A proline in a surface loop stands out at the site where a nanobody is modelled against its target, a bacterial 4Fe-4S dicluster domain-containing protein. All structures and binding effects described here come from computation, not from measurement.

The target sequence is: MSDHYLFQNEKSCIGCQSCEVQCKTNKSLPQGPKPCQVITIGPRFIGNLPRASYIFISCHHCDIPWCVTACPTGAMRKRPEDGIVFIREEDCVGCKTCITACPWGAPQWNPESGKVVKCDYCMDRIDQGLKPACVTICTTQCLNFVPADQIPQVKRELYARFVAESETN

The starting nanobody is: QVQLVETGGGLVQPGGSLKLSCAASGSTSDIDVMGWYRQAPGKQRELVATMNYYGGPYSEDSVKGRFTISRDNAKNTVYLQMNSLKPEDTAVYYCNAKMRTYTGERYWGQGTQVTVSS

This is the structural model for those sequences.
Amino acid sequence: MSDHYLFQNEKSCIGCQSCEVQCKTNKSLPQGPKPCQVITIGPRFIGNLPRASYIFISCHHCDIPWCVTACPTGAMRKRPEDGIVFIREEDCVGCKTCITACPWGAPQWNPESGKVVKCDYCMDRIDQGLKPACVTICTTQCLNFVPADQIPQVKRELYARFVAESETN
Amino acid sequence: QVQLVETGGGLVQPGGSLKLSCAASGSTSDIDVMGWYRQAPGKQRELVATMNYYGGPYSEDSVKGRFTISRDNAKNTVYLQMNSLKPEDTAVYYCNAKMRTYTGERYWGQGTQVTVSS
Repeated sequence: MSDHYLFQNEKSCIGCQSCEVQCKTNKSLPQGPKPCQVITIGPRFIGNLPRASYIFISCHHCDIPWCVTACPTGAMRKRPEDGIVFIREEDCVGCKTCITACPWGAPQWNPESGKVVKCDYCMDRIDQGLKPACVTICTTQCLNFVPADQIPQVKRELYARFVAESETN
Repeated sequence: QVQLVETGGGLVQPGGSLKLSCAASGSTSDIDVMGWYRQAPGKQRELVATMNYYGGPYSEDSVKGRFTISRDNAKNTVYLQMNSLKPEDTAVYYCNAKMRTYTGERYWGQGTQVTVSS
């Protein structure tokens, strides 16, 4: 068993928000709910240059998800084979308890359906051997979808490259 | 497999009370949500109240304040305390169990009749 997780190489993100748009399009969502979001922090100055940070936030697909525990109808579930946490819309009664239970704001309210929507790593795509839509659309390839045990090595390689490139100036 | 047996239905006057019980037997270790649905003559079956394994409750607005769901996990039994009963509460009340598994298999009882009339 190998759980995959989505993480951002922040240094490569340019804030284009294509991931947000593609996610909403794939789920046919109205204005408002964003299962993933790029939040801009800044600008702040580092020397004479203004800098902004672009932080990608989505569901963490927790090992022990509070949203699943909180759901009174069992609409929120965790897949045993890959740990994806998702919501079965037909069982959702719109009580919003999962929204308050999540510390990271992952469940979103969809006013058109009267139900909750949340990142599910695009599990329909995952089941076909594809990557999540947000990963696929990212032109700078800053979003990584890899097994948890590979994340440390991927992060070390990204940091090493950043250090090496910074030293050329 | 899970079998569900409802008890506690009957005839009661408006403003009266009844307590429904539903006991689960069989492969009960994976039951997550237990609850009550009802179906009045000529109407669709509707959710009344649910409770997950951890005691998280939900009740439809039409019964909030009047009906209270409770659960005894040691006995695999869910209860519905119905107070201030109205004629519109007349229905067959069905117990439901939903499994903790990914697919969330559902099991239903045979139903128990609740009739509220003078």

Numbering runs sequentially along each chain, rather than by an antibody scheme. That proline is target Pro72. The binder's CDR1 and CDR2 loops gather around it and its neighbours, while CDR3 lies along a charged stretch that includes target Arg77 and Asp91. Each trial mutates the incumbent, the best binder so far.

Problem: Binder Tyr58, in CDR2, rests on target Pro72, Val93 and Cys95, while Gly104, in CDR3, grazes Arg77. Is a variant taking tyrosine 58 to histidine and glycine 104 to glutamine worth synthesizing for tighter binding?

Solution: No, it is predicted to bind worse, and its placement is uncertain. Smaller, more polar histidine may cover this nonpolar patch poorly, though glutamine could also contribute.

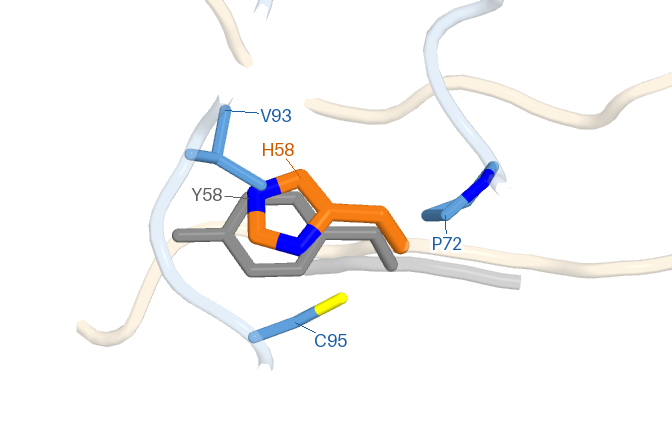
Tyrosine 58 to histidine is shown beside target Pro72, Val93 and Cys95, with the old side chain gray, the new one orange and target residues blue. Here and below, any dashes link polar atoms that lie close in one sampled model; the discussion ignores those that don't recur across predictions.

Problem: In CDR2, Asn52 hydrogen-bonds to the backbone of target Thr69 and Cys71 and leans on Pro72, which binder Pro57 only brushes. Do asparagine 52 to isoleucine and proline 57 to isoleucine tighten binding?

Solution: No, predicted binding is weaker, with no reliable pose. Isoleucine cannot supply the amide's hydrogen bonds, a plausible cause.

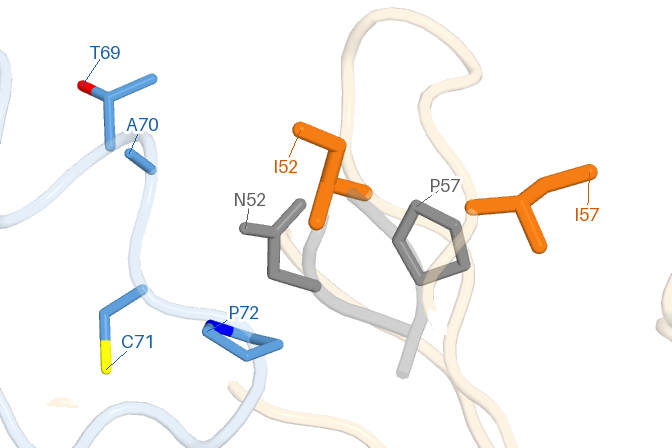
Asparagine 52 to isoleucine and proline 57 to isoleucine appear with target Thr69, Ala70, Cys71 and Pro72.

Problem: Thr50, in CDR2, hydrogen-bonds to the backbone of target Pro72, near binder Pro57. Are threonine 50 to isoleucine and proline 57 to glycine bad news for binding?

Solution: Yes, the prediction is worse, and the complex is poorly defined. Isoleucine lacks the bonding hydroxyl, and glycine may loosen the loop.

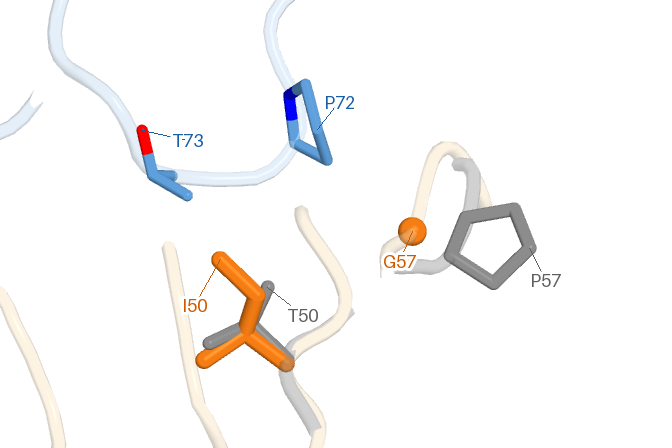
Threonine 50 to isoleucine and proline 57 to glycine, overlaid on the earlier pose, appear with target Pro72 and Thr73.

Problem: Binder Gly56, in CDR2, scarcely reaches target Pro72, and Gly104 scarcely reaches Arg77. Claim: glycine 56 to tyrosine with glycine 104 to alanine leaves binding about equal. True or false?

Solution: False; the variant is predicted to bind far better and becomes the incumbent. Tyr56 spreads over target Thr69, Ala70, Pro72 and Thr97, and Ala104 packs against Arg77. Binder Lys98 loses a hydrogen bond to target Gly74 but also moves clear of Arg77's like charge. Covering previously bare surface probably explains the gain.

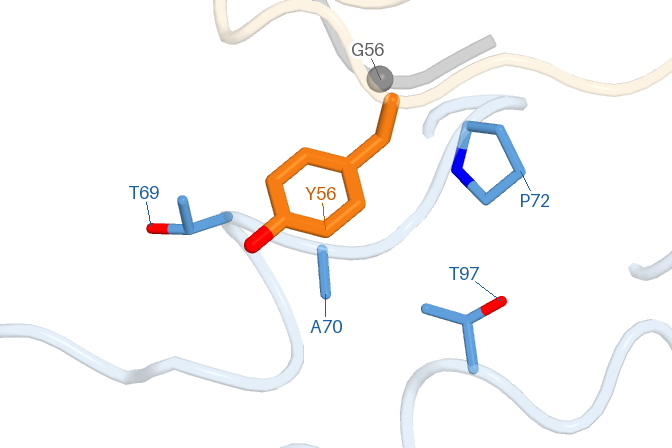
Glycine 56 to tyrosine appears with target Thr69, Ala70, Pro72 and Thr97.

Problem: Binder Tyr58 covers target Pro72 and Val93, and Arg100, in CDR3, bonds through its backbone to Arg77. Do tyrosine 58 to aspartate and arginine 100 to serine merit synthesis?

Solution: No, binding is expected to be far worse, and no dependable pose emerges. Serine can still offer a backbone bond, so suspicion falls on putting a short, charged aspartate against nonpolar surface.

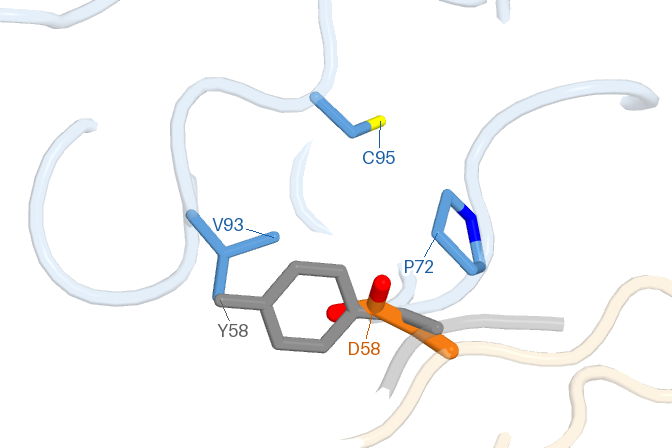
Tyrosine 58 to aspartate appears with target Pro72, Val93 and Cys95.

Problem: Val33, in CDR1, sits against target Thr73, and binder Ala104 against Arg77. Do valine 33 to leucine and alanine 104 to serine give a tighter binder than the incumbent?

Solution: No, modelled binding is much weaker, and the docking is uncertain. Leucine may not fit valine's space, while serine makes a nonpolar contact more polar.

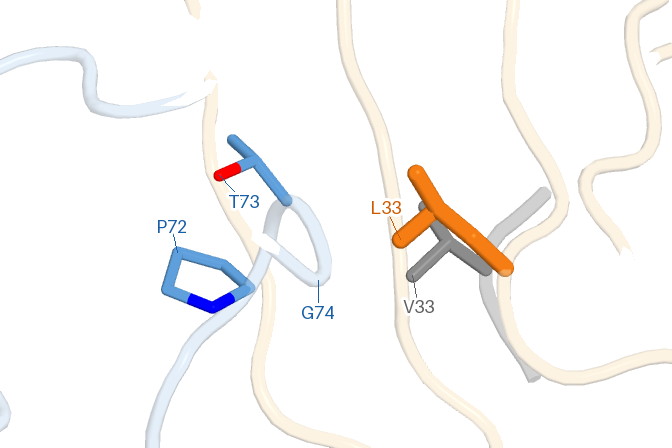
Valine 33 to leucine appears with target Pro72, Thr73 and Gly74.

Problem: At those same contacts with target Thr73 and Arg77, are valine 33 to histidine and alanine 104 to tyrosine bad news?

Solution: Yes, the predicted loss is large. His33 hydrogen-bonds to the backbone of target Cys71, Pro72 and Gly74, and Tyr104 lies against Arg77. However, binder Thr50 loses its bond to Pro72, and binder Arg106 nears target Arg88's like charge. The new bonds may come at the cost of a well-fitted arrangement.

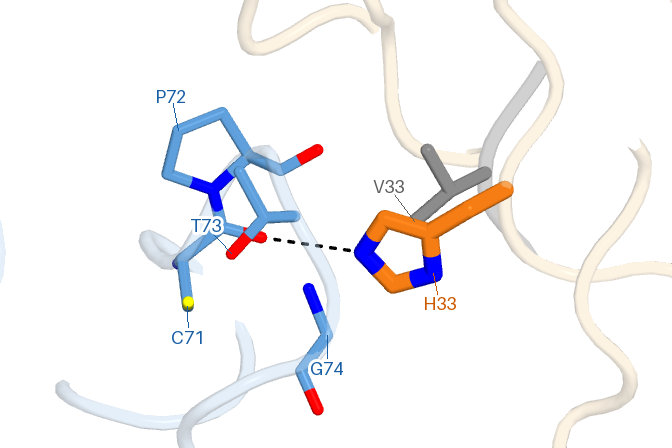
Valine 33 to histidine appears with target Cys71, Pro72, Thr73 and Gly74.

Problem: Binder Tyr56 spans target Thr69, Ala70, Pro72 and Thr97, and Tyr102, in CDR3, touches Pro80. Claim: tyrosine 56 to tryptophan with tyrosine 102 to glutamate binds about as well as the incumbent. True or false?

Solution: True, by prediction, and the incumbent stays. Trp56 keeps target Ala70 and Thr97, suggesting that another aromatic ring can serve. Glu102 sits near the like charge of target Glu81 without an evident net penalty.

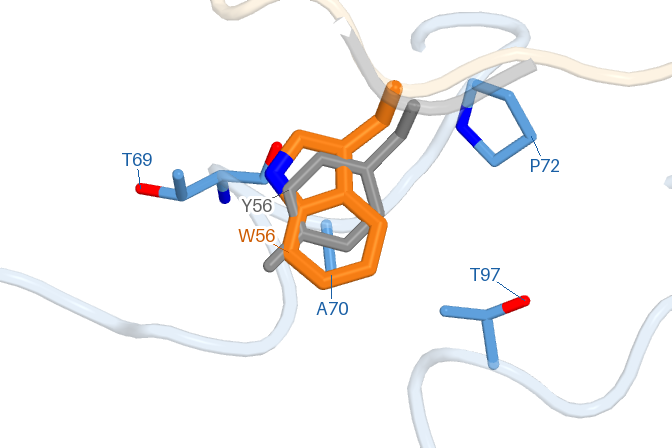
Tyrosine 56 to tryptophan appears with target Thr69, Ala70, Pro72 and Thr97.

Problem: Binder Tyr102 touches target Pro80, and Arg106, in CDR3, forms a salt bridge with Asp91. Are tyrosine 102 to alanine and arginine 106 to isoleucine worth making for tighter binding?

Solution: Probably not; predicted binding looks unchanged. Ala102 hardly meets the target, and Ile106 makes no lasting contact. Both old contacts seem dispensable, perhaps because binder Lys98 also pairs with Asp91.

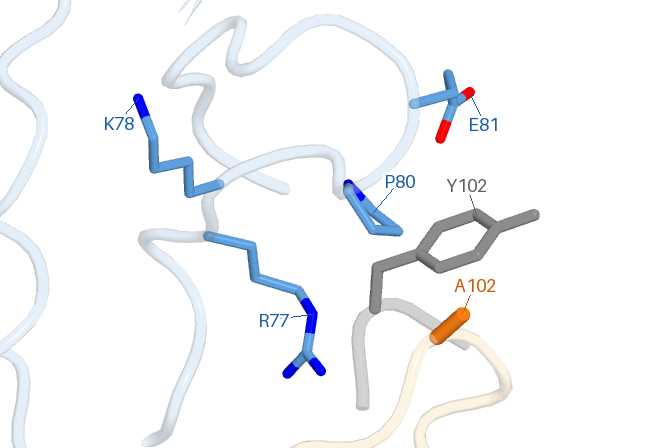
Tyrosine 102 to alanine appears with target Arg77, Lys78, Pro80 and Glu81.

Problem: Binder Pro57 skims target Pro72, and Tyr102 rests on Pro80. Do proline 57 to serine and tyrosine 102 to arginine strengthen binding?

Solution: Yes, the variant is predicted to bind more tightly and becomes the incumbent. Ser57 remains peripheral. Arg102 packs against target Arg79 and Glu81 and forms a salt bridge with Asp127. Reaching acidic residues may outweigh the repulsion from Arg79, though serine's share is unknown.

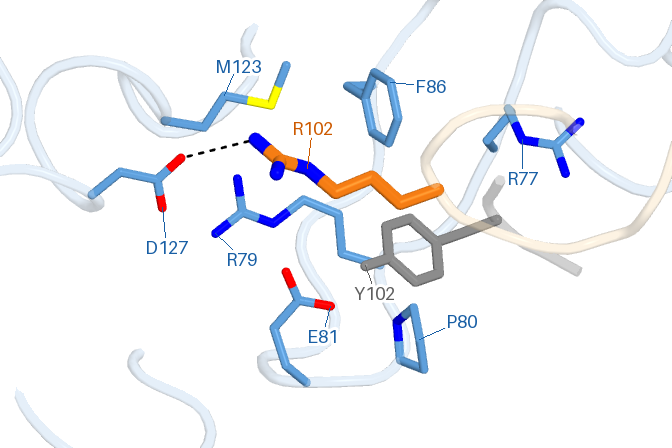
Tyrosine 102 to arginine appears with target residues including Arg79, Pro80, Glu81 and Asp127.

Problem: Binder Val33 meets target Thr73, and Asn52 bonds to the backbone of Thr69 and Cys71. Do valine 33 to alanine and asparagine 52 to tyrosine spell trouble?

Solution: Yes, predicted binding is far worse, with no trustworthy pose. Alanine may leave a gap, and a bulky ring is unlikely to reproduce asparagine's close backbone bonds.

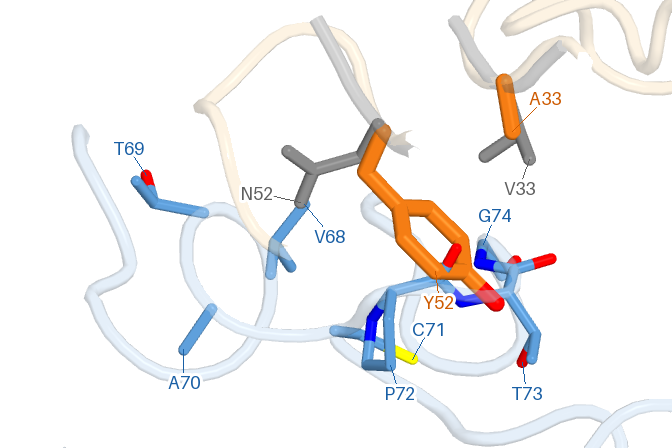
Valine 33 to alanine and asparagine 52 to tyrosine, overlaid on the earlier pose, appear with target Val68 through Gly74.

Problem: Binder Tyr56 covers target Thr69, Ala70, Pro72 and Thr97, and Thr101, in CDR3, bonds through its backbone to Arg77. Claim: tyrosine 56 to proline with threonine 101 to tyrosine makes little difference. True or false?

Solution: False; the variant is expected to bind worse. Pro56 retains only target Ala70 and Pro72, and binder Asn52 stops packing on Pro72. Tyr101 touches Pro80 but gives up the bond to Arg77. Reduced coverage and a rearranged CDR3 could both matter.

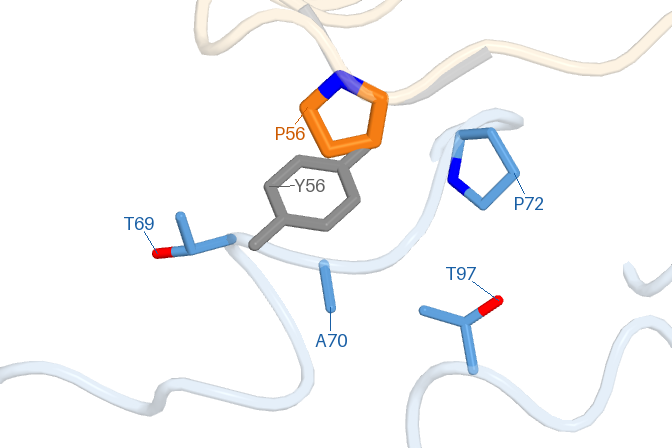
Tyrosine 56 to proline appears with target Thr69, Ala70, Pro72 and Thr97.

Problem: Binder Thr50 bonds to the backbone of target Pro72, and Tyr58 lies over Pro72 and Val93. Would threonine 50 to serine and tyrosine 58 to asparagine be worth synthesizing?

Solution: No, the predicted binding is far worse. Ser50 keeps the bond and Asn58 touches the same residues, although binder Asn52 loses its packing on Pro72. Smaller side chains probably enclose the proline less snugly.

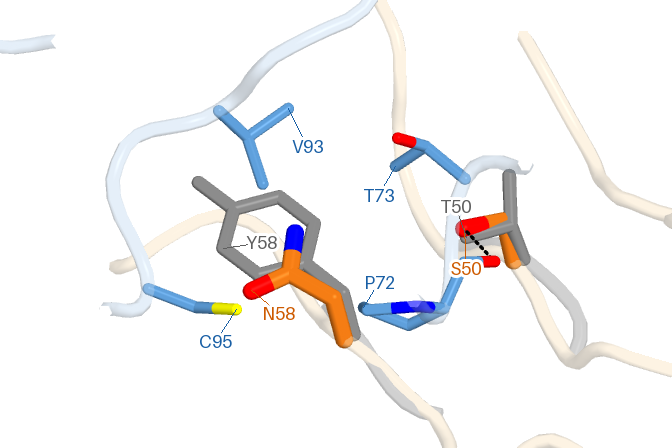
Threonine 50 to serine and tyrosine 58 to asparagine appear with target Pro72, Thr73, Val93 and Cys95.

Problem: Lys98, in CDR3, bonds to the backbone of target Thr73 and pairs with Asp91, while binder Ala104 touches Arg77 and Arg88. Do lysine 98 to arginine and alanine 104 to glycine improve on the incumbent?

Solution: No, predicted binding is essentially unchanged. Arg98 adds a bond to target Gly74 but approaches the positive Arg77 and Arg88, and Gly104 sheds most of alanine's contact. Gains and losses may cancel.

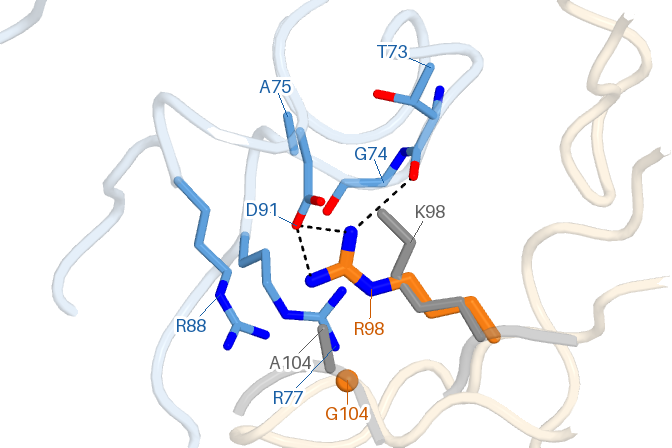
Lysine 98 to arginine and alanine 104 to glycine appear with target Thr73, Gly74, Arg77, Arg88 and Asp91.

Problem: Binder Lys98 and Arg106 both pair with target Asp91, and Lys98 also bonds to Thr73. Are lysine 98 to leucine and arginine 106 to lysine bad news?

Solution: No, the prediction improves, and this variant becomes the incumbent. Leu98 packs against target Gly74, while Lys106 keeps the Asp91 bridge despite nearby Arg88. Binder Arg102 gains contact with Pro80 and loses Asp127. Leucine may be cheaper to bury than a charge in this arginine-rich area, but neither mutation is tested alone.

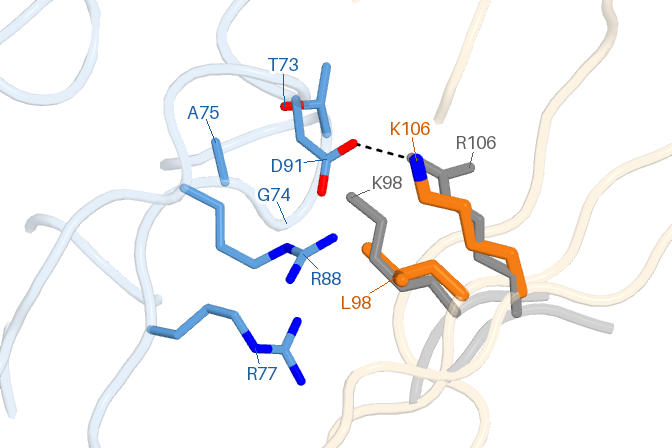
Lysine 98 to leucine and arginine 106 to lysine appear with target Thr73, Gly74, Arg77, Arg88 and Asp91.

Problem: Binder Val33 rests against target Thr73, and Tyr58 against Pro72 and Val93. Claim: valine 33 to lysine with tyrosine 58 to isoleucine matches the incumbent. True or false?

Solution: False; computed binding is far worse. Both new residues keep the same partners, and binder Arg102 regains target Asp127, so the contacts do not explain the loss. A partly buried lysine or the missing flat ring could be responsible.

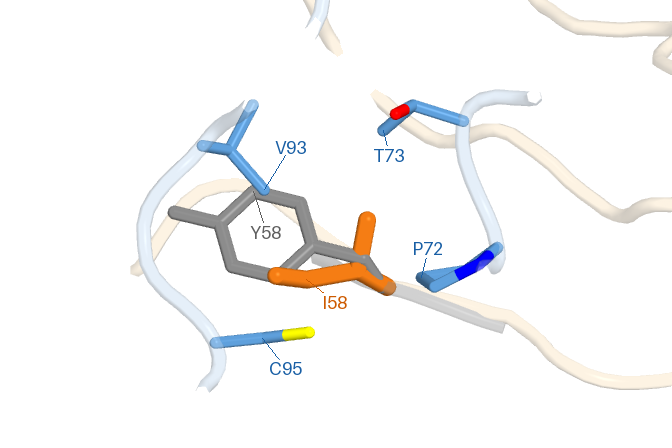
Tyrosine 58 to isoleucine appears with target Pro72, Thr73, Val93 and Cys95.

Problem: Binder Tyr56 lies across target Thr69, Ala70, Pro72 and Thr97, and Arg100 bonds through its backbone to Arg77. Are tyrosine 56 to threonine and arginine 100 to glutamate worth synthesizing?

Solution: No, the variant is predicted to bind worse. Thr56 bonds to the backbone of target Thr69 and touches Ala70 and Pro72, but misses Thr97. Glu100 barely meets Arg77 despite their opposite charges. The new bond apparently cannot repay the lost ring and backbone contact.

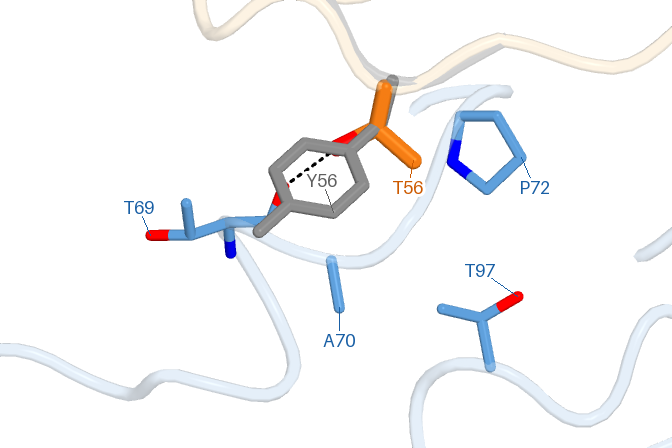
Tyrosine 56 to threonine appears with target Thr69, Ala70, Pro72 and Thr97.

The best design overall carries Tyr56, Ser57, Leu98, Arg102, Ala104 and Lys106. It has a confidently modelled interface and is predicted to bind far better than the start.

Its sequence is: QVQLVETGGGLVQPGGSLKLSCAASGSTSDIDVMGWYRQAPGKQRELVATMNYYGYSYSEDSVKGRFTISRDNAKNTVYLQMNSLKPEDTAVYYCNALMRTRTAEKYWGQGTQVTVSS

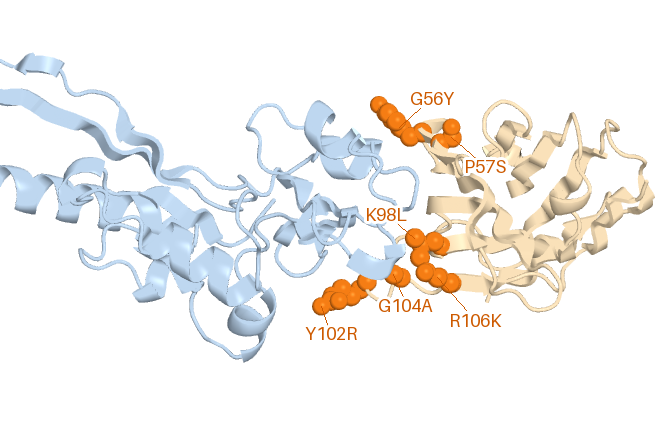
The whole final complex shows the target in pale blue and the binder in pale orange, with side chains that differ from the start as orange spheres.

Because mutations come in pairs, preferences at single positions are inferences. The predictions favor a close fit around target Pro72: an aromatic ring at binder position 56 reaching Ala70 and Thr97, Tyr58 over Pro72 and Val93, Val33 against Thr73, and Thr50 and Asn52 bonding to the target's backbone.

In CDR3, they favor backbone bonds from positions 99 to 101 to target Arg77, a nonpolar Leu98 against Gly74, and a small residue at 104. Positions 102 and 106 are more forgiving, with Arg102 pairing with target Glu81 and Lys106 with Asp91 in the best design.

They disfavor shrinking the ring at 56 or replacing Val33, Thr50, Asn52 or Tyr58, since every variant doing so fares worse, even when it adds hydrogen bonds.